# Design review of a nanobody against bacterial acylphosphatase

Target, bacterial acylphosphatase: MKIRRHYYFSGMVQGVGFRWRAEQIAKMLGIAGWVRNMSDGRVEMEAQAEASVLENMVNLLERQSFIQIDGIECAEIPLETQSHYFYVRH

Starting nanobody, numbered sequentially along the chain: DVQLQESGGGLVQAGGSLRLSCAASGSVDRLIVMGWWRQAPGKEREFVARIFINGSTKLADSVKGRFTISIDSAENTLALQMNRLKPEDTAVYYCFALDDGDYWGQGTQVTVSS

Structure prediction before any mutation:
């Protein structure tokens, strides 16, 4: 059963390849959604997959040596039936 | 660090089967996901299958129903059972693990003759 979550990531998350890595992980795991940098220094993401898959994506992002996540804010949001790809949003 | 070593490739007739193995060693106790990618001559690497250590699997649409991915936890080995092989399955198959970075094996050649 798929769910959709919205995230804010804080820490050393911009200029370190976070968006690129999120896109690669999402493609490998079959996760739909998007990721973008925010003007306040955070990274914003929406992701849609089974809950355990989303939790594994976040775990993998936390393990990346070039990324330092100091905080994660997340909330469940409504599913998007036409969301089939993961992409970097500008 | 994680080291990955593939085995089990070879030449097989169309319709046949092969079983690939990937032995993982090094810092393997915290791995979450392993999988297989393949690269045919003149093409980019493409996703084949992945398995989370908790058992959840995903396979590419082109191999669903023909390939099965599994982990033998007793031997720390990843396996790919490939049935009903087609000439288009011909490629170098790479074992893959995600942790603090990308870890790849050196690849094993699979050749399917018509």
């Amino acid at each position: 059963m798929k769910i959709r979550r919205h995230y804010y990531f804080s820490g050393m998350v911009q200029g370190v390849g976070f968006r690129w890595r999120a896109e690669q992980i999402a493609k490998m795991l079959g996760i739909a959604g998007w990721v973008r940098n925010m003007s306040d220094g955070r990274v914003e993401m929406e992701a849609q997959a089974e809950a355990s898959v989303l939790e594994n994506m976040v775990n993998l992002l936390e393990r990346q040596s070039f990324i330092q996540i100091d905080g994660i804010e997340c909330a469940e949001i409504p599913l998007e039936t036409q969301s089939h790809y993961f992409y970097v949003r500008h | 660090d994680v080291q990955l070593q593939e085995s089990g490739g070879g030449l097989v007739q169309a319709g046949g089967s092969l079983r690939l193995s990937c032995a993982a060693s090094g810092s393997v106790d915290r791995l979450i996901v392993m999988g297989w990618w393949r690269q045919a001559p003149g093409k980019e690497r493409e996703f084949v299958a992945r398995i989370f250590i908790n058992g959840s699997t995903k396979l590419a649409d082109s191999v669903k129903g023909r390939f099965t991915i599994s982990i033998d936890s007793a031997e720390n080995t990843l396996a790919l059972q490939m049935n009903r092989l087609k000439p288009e399955d011909t490629a170098v198959y790479y074992c893959f693990a995600l942790d603090d970075g990308d870890y790849w094996g050196q690849g094993t050649q699979v050749t399917v003759s018509s």

All structures and effects on binding were computed, and none was measured.

## CDR2 and CDR3 against the target's helices

In trial 1, mutating binder Phe52 to Thr was predicted to make the complex form more readily. The ring had rested on target Leu29, Val53 and Asn56, whereas Thr only grazed Leu29 and Asn56. Hydrogen bonds appeared from binder Asn54 to target Asn56 and from binder Ser56 to target Glu50, so the smaller residue may have let CDR2 settle against its polar partners. The mutation was kept.

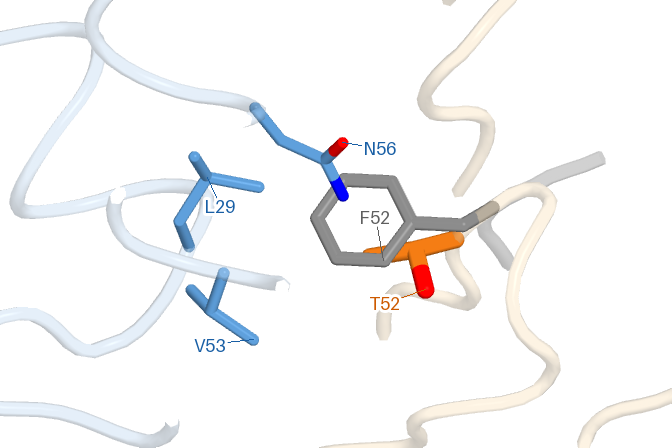
Phe52 to Thr, with the old side chain gray, the new one orange, and target Leu29, Val53 and Asn56 blue. In every panel, a dashed line is a polar contact in that particular model; only those that persist from model to model count as bonds in the text.

In trial 2, Ser56 to Arg with Leu98 to Ile had a strongly unfavorable predicted effect. Binder Ser56 had hydrogen-bonded to target Glu50, and binder Leu98 had lain against target Met28 and Leu60. The variant could not be placed reliably, and neither mutation could be blamed alone.

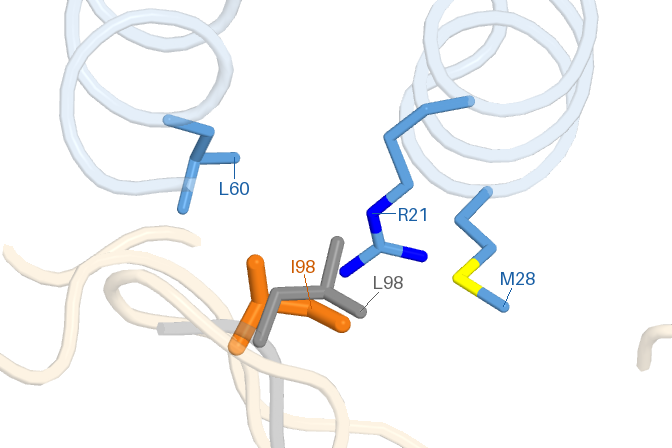
Leu98 to Ile, overlaid on the earlier pose, with target Arg21, Met28 and Leu60.

Trial 3 assessed Asp100 to Arg, and the modelled binder underperformed the best design so far. The Asp had sat at the edge of target Arg63 and Gln64. No dependable pose emerged, but repulsion between the new Arg and target Arg63 was a plausible cause.

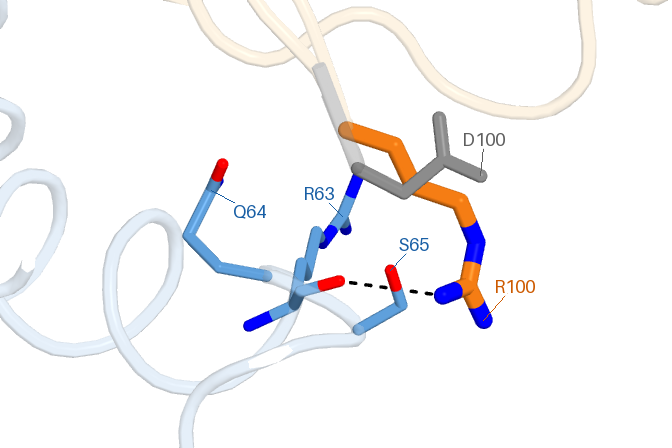
Asp100 to Arg with target Arg63, Gln64 and Ser65.

The trial 4 variant, Ile32 to Val with Val33 to Ala, was predicted to bind better. In CDR1, Ile32 had touched target Asn56, Asn59 and Arg63, while its replacement lay against Asn56 and the hydrophobic Leu60. Binder Ala33 largely withdrew from target Leu29, which binder Leu98 now reached. Binder Trp37 also gained contact with target Lys27, and binder Asp100 with target Arg63, although binder Asp99 lost a backbone hydrogen bond to target Gln64. Trimming CDR1 may have let its neighbors fit more closely, and both mutations were carried forward.

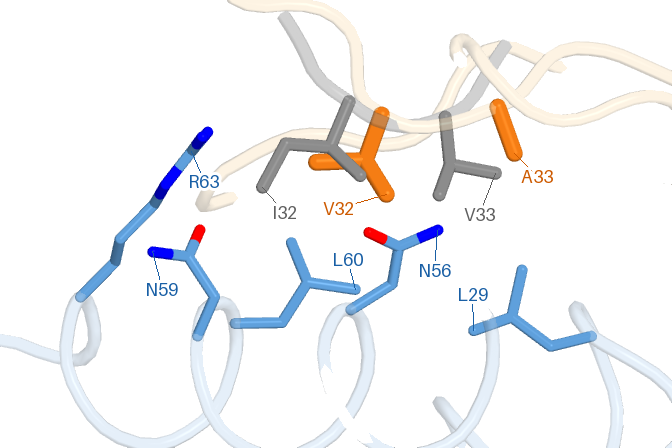
Ile32 to Val and Val33 to Ala with target Leu29, Asn56, Asn59, Leu60 and Arg63.

## Around target Leu29 and Arg21

With Arg50 to Tyr in trial 5, the complex was expected to form far less readily. Binder Arg50 had pressed against target Leu29 and hydrogen-bonded to its backbone. The variant had no convincing pose, perhaps because a rigid ring could not reproduce the reach and bonding geometry of Arg.

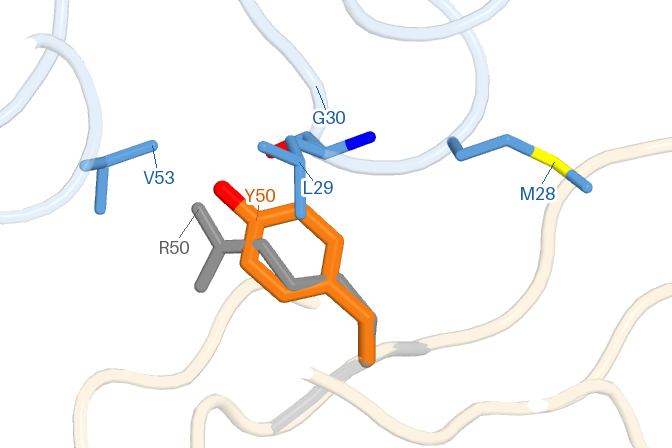
Arg50 to Tyr, overlaid on the earlier pose, with target Met28, Leu29, Gly30 and Val53.

In trial 6, the computed effect of Asp99 to Glu with Asp102 to Glu was favorable. Binder Glu102 preserved the salt bridge to target Arg21 but not the contact with Met28. Binder position 99 gave up a backbone hydrogen bond to target Arg21 and only brushed Leu60 and Arg63. Elsewhere, binder Asp100 stopped packing against target Arg63, and binder Lys58 approached the like charge of target Lys2. These contacts did not explain the gain. Both mutations were kept.

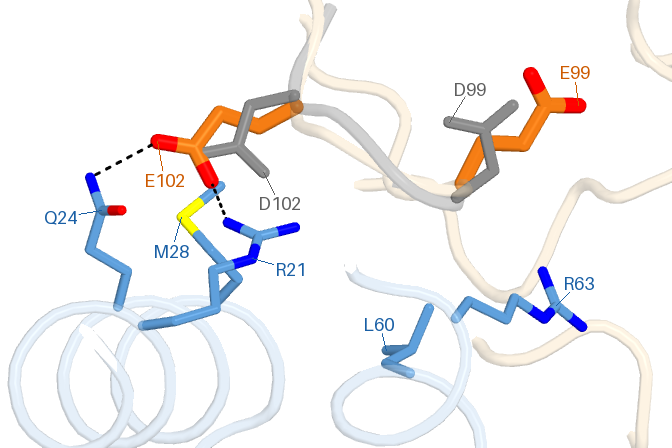
Asp102 to Glu and Asp99 to Glu with target Arg21, Gln24, Met28, Leu60 and Arg63.

Trial 7 combined Val28 to Thr, Thr52 to Leu, Asn54 to Ser and Gly101 to Phe, and was predicted to underperform the best design so far. Binder Leu52 settled on target Val53, but binder Ser54 lacked the earlier hydrogen bond to target Asn56, a possible cause of the decline. Binder position 28 made no lasting contact, and Phe101 only skimmed target Arg21 and Gln64.

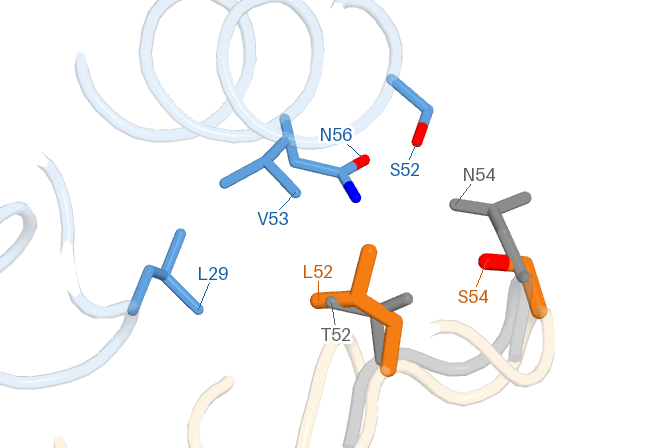
Thr52 to Leu and Asn54 to Ser with target Leu29, Ser52, Val53 and Asn56.

The trial 8 variant, Arg50 to Asn with Lys58 to Met, was predicted to bind far worse and could not be positioned with confidence. Met removed a positive charge near target Lys2, but Asn was probably too short to reach the backbone of target Leu29. As in trial 5, losing binder Arg50 was the likely problem.

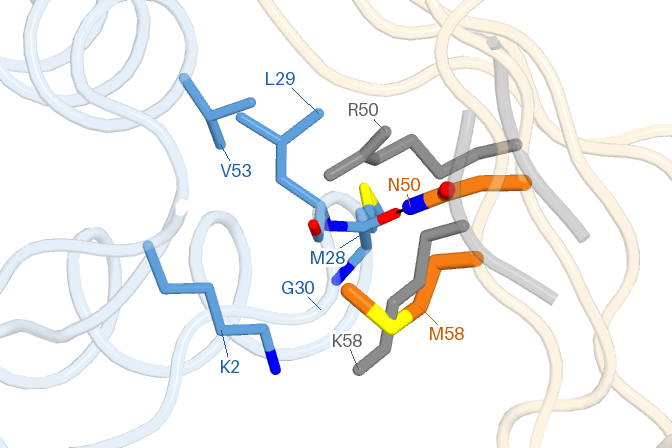
Arg50 to Asn and Lys58 to Met with target Lys2, Met28, Leu29, Gly30 and Val53.

## CDR3 and the edge at target Arg63

After Leu98 to Gln and Gly101 to Asp in trial 9, the modelled complex formed much less readily, with no reliable pose. Binder Leu98 had covered target Leu29 and Leu60, while binder Gly101 had scarcely met target Arg21. A polar amide would be a poor match for those leucines, although the added charge may also have mattered.

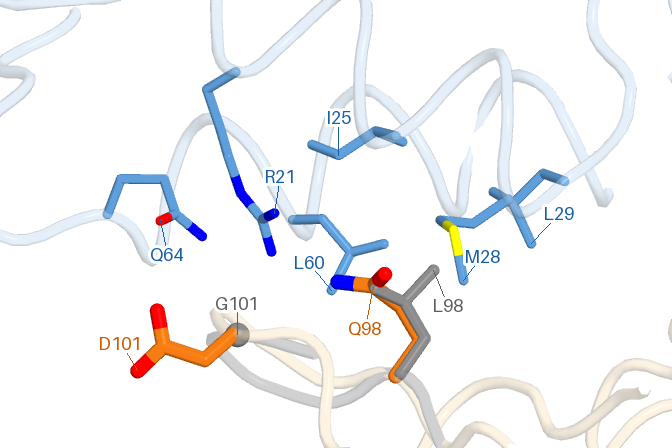
Leu98 to Gln and Gly101 to Asp, overlaid on the earlier pose, with target Arg21, Met28, Leu29 and Leu60.

In trial 10, Arg30 to Ile with Glu99 to Asp had an unfavorable predicted effect. Binder Ile30 kept the backbone hydrogen bond to target Arg63 but lost the packing against it. Binder Asp99 regained its backbone bond to target Arg21, binder Asn54 touched target Ser52, and binder Lys58 left target Lys2. The packing of binder Arg30 may have been worth more than its charge repulsion cost.

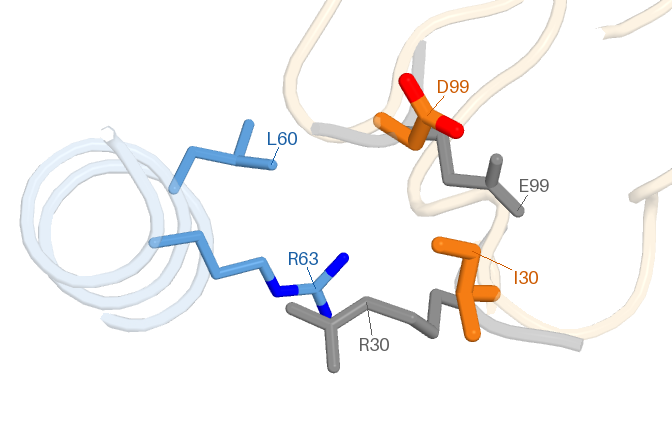
Arg30 to Ile and Glu99 to Asp with target Leu60 and Arg63.

Trial 11 assessed Thr52 to Leu, Glu99 to Asp, Gly101 to Asn and Glu102 to Gly, and predicted binding fell far below the best design so far. The pose was uncertain. Binder positions 52, 99 and 101 had made only light contacts, so suspicion fell on removing the salt bridge from Glu102 to target Arg21.

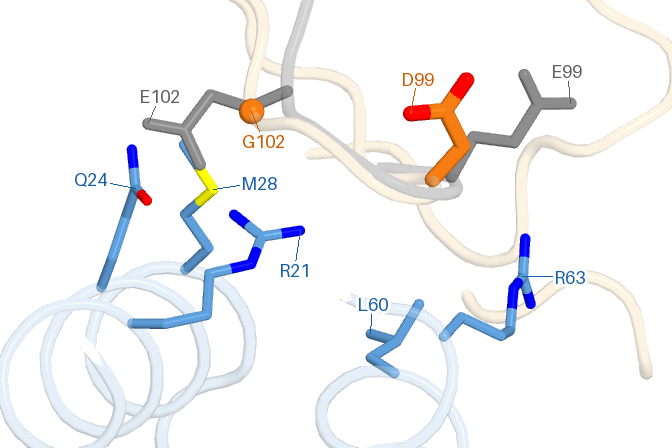
Glu102 to Gly and Glu99 to Asp with target Arg21, Gln24, Met28, Leu60 and Arg63.

The trial 12 variant, Phe96 to Leu with Glu99 to Asp, was expected to bind much worse. Binder Phe96 had lain against target Met28, whereas binder Glu99 had been peripheral. No trustworthy pose resulted, but aromatic rings pair well with methionine, and Leu may have been an inadequate substitute.

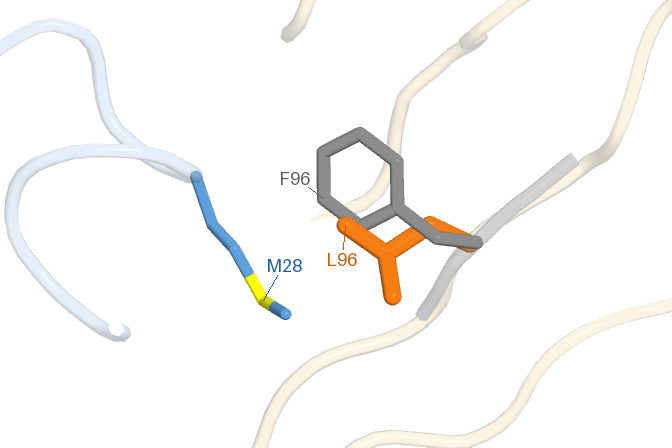
Phe96 to Leu with target Met28.

## The polar rim and the patch around target Met28 and Leu60

With Val28 to Thr, Ile53 to Asn, Asn54 to Ser and Gly101 to Phe in trial 13, the complex was predicted to form more readily. Binder position 53, previously without a steady contact, took over the hydrogen bond to target Asn56, while binder Ser54 bonded to target Ser52. Binder Thr28 and Phe101 made little or no contact, and binder Lys58 moved away from target Lys2. Trial 7 had shared three of these mutations, so the difference lay in adding Asn53, retaining Thr52, or both. All four mutations were carried forward.

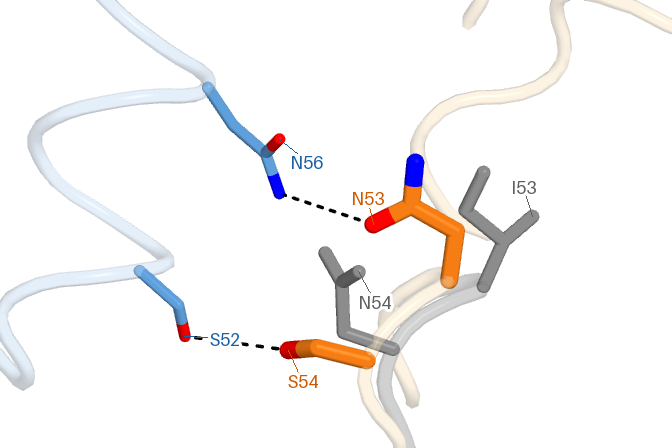
Asn54 to Ser and Ile53 to Asn with target Ser52 and Asn56.

In trial 14, the computed effect of Leu98 to Phe with Glu102 to Arg was strongly unfavorable. Binder Phe98 added target Ile25 to its contacts with Met28, Leu29 and Leu60. Binder Arg102 still touched target Met28 but lost the salt bridge to Arg21. Also lost were backbone hydrogen bonds from binder Arg30 and Asp100 to target Arg63 and Gln64, respectively, and the contact of binder Trp37 with target Met28. Either charge reversal or extra bulk could have unsettled the interface.

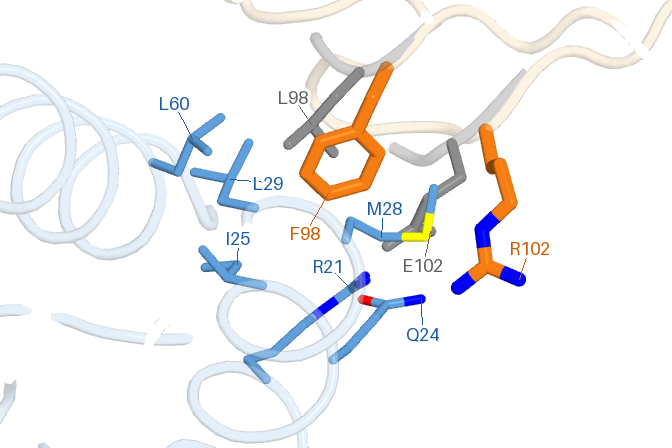
Leu98 to Phe and Glu102 to Arg with target Arg21, Ile25, Met28, Leu29 and Leu60.

Trial 15 assessed Phe96 to Asn, and the modelled binder greatly underperformed the best design so far. Asn still touched target Met28, but binder Arg30 lost its backbone bond to target Arg63. Together with trial 12, this suggested that target Met28 needed a broad aromatic face here.

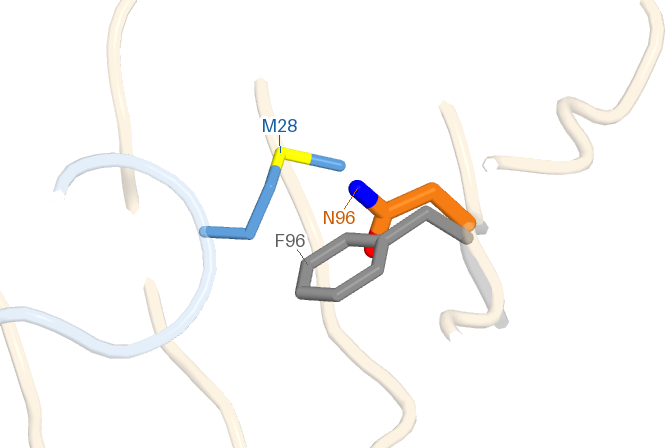
Phe96 to Asn with target Met28.

The trial 16 variant, Thr52 to Leu with Ser56 to Glu, was predicted to bind far worse. Binder Leu52, like Thr, made only glancing contacts. Binder Glu56 put a negative charge beside target Glu50, where Ser had hydrogen-bonded, and bonded instead to target Ser52, which binder Ser54 released. Repulsion was a likely cause, though it was not isolated.

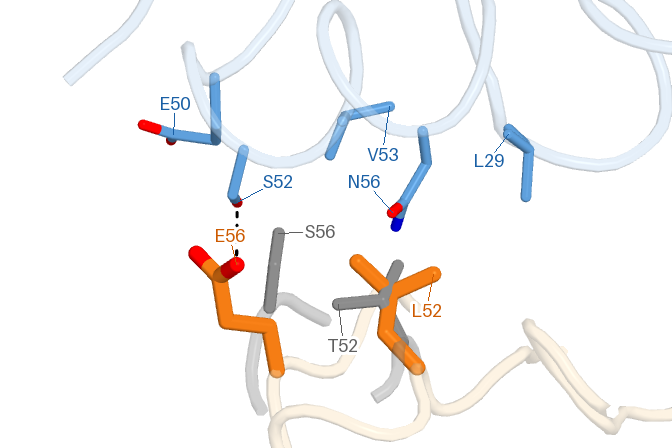
Ser56 to Glu and Thr52 to Leu with target Leu29, Glu50, Ser52, Val53 and Asn56.

With Glu99 to Asp alone in trial 17, the complex was expected to form about as readily. Faint contacts with target Arg21, Leu60 and Arg63 gave way to a backbone hydrogen bond to Arg21. Binder Glu99 was retained. If this tolerance also held in earlier designs, the accompanying mutations probably drove trials 6, 10, 11 and 12.

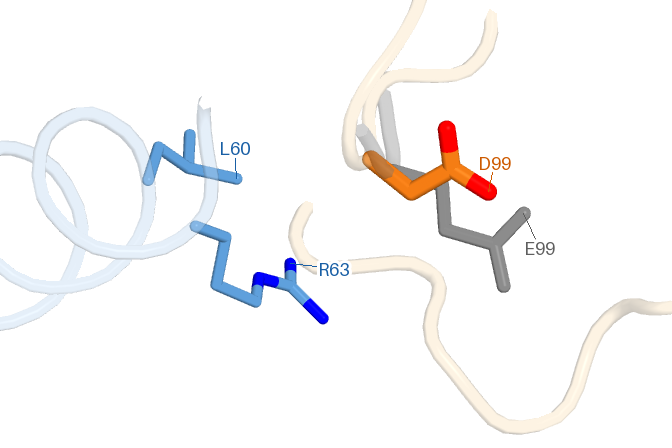
Glu99 to Asp with target Leu60 and Arg63.

In trial 18, Val32 to Met had a strongly unfavorable predicted effect. Met reached target Asn59 and Arg63 in addition to Asn56 and Leu60, and binder Asp100 gained packing against target Arg63. The added contacts did not explain the loss, although a preference for a compact residue would also fit trial 4.

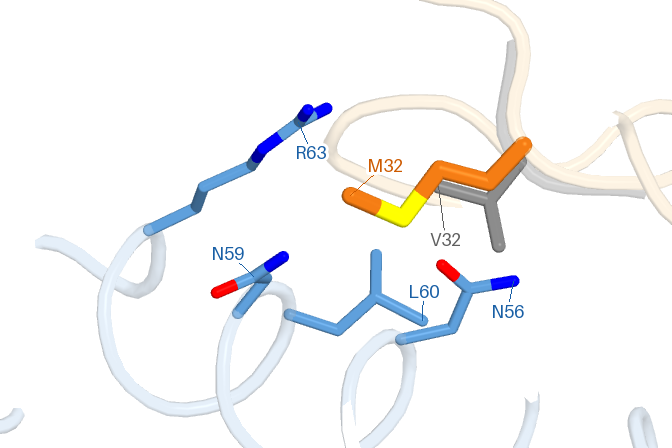
Val32 to Met with target Asn56, Asn59, Leu60 and Arg63.

## The whole interface

The best design overall came from trial 13 and included the mutations of trials 1, 4 and 6. It was predicted to bind far better than the starting nanobody, with moderate confidence in the modelled interface.

Final nanobody: DVQLQESGGGLVQAGGSLRLSCAASGSTDRLVAMGWWRQAPGKEREFVARITNSGSTKLADSVKGRFTISIDSAENTLALQMNRLKPEDTAVYYCFALEDFEYWGQGTQVTVSS

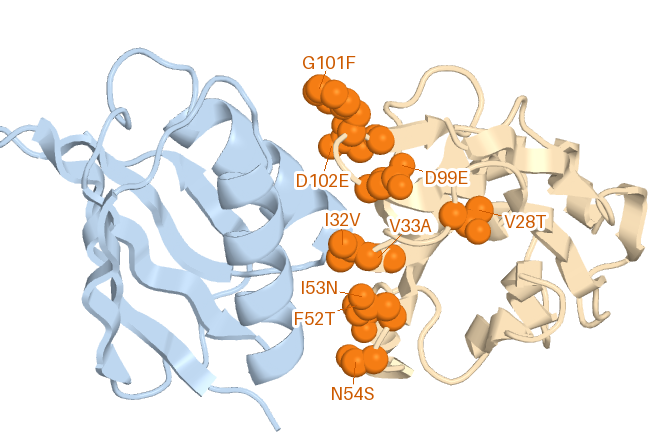
The final complex, with the target pale blue, the binder pale orange and side chains that differ from the start as orange spheres.

The predictions favored a hydrophobic center over target Met28, Leu29 and Leu60. On the binder, this meant an aromatic Phe96, Leu98 and a compact Val32, supported by framework Trp37 and Trp104. Small side chains at binder positions 33 and 52 accompanied improvements despite making less contact.

Around that center, they favored binder Arg50 at the backbone of target Leu29, binder Arg30 against target Arg63, and acids at binder positions 100 and 102 for salt bridges to target Arg63 and Arg21. In CDR2, the short polar residues Asn53, Ser54 and Ser56 suited target Asn56, Ser52 and Glu50, respectively. Binder position 99 accepted either acid.

The predictions disfavored Met32, Tyr50, Asn96 and Arg100 as single binder mutations. Combined mutations also argued, less directly, against Leu52, a long charged residue at 56, replacing Leu98 and removing the acid at 102.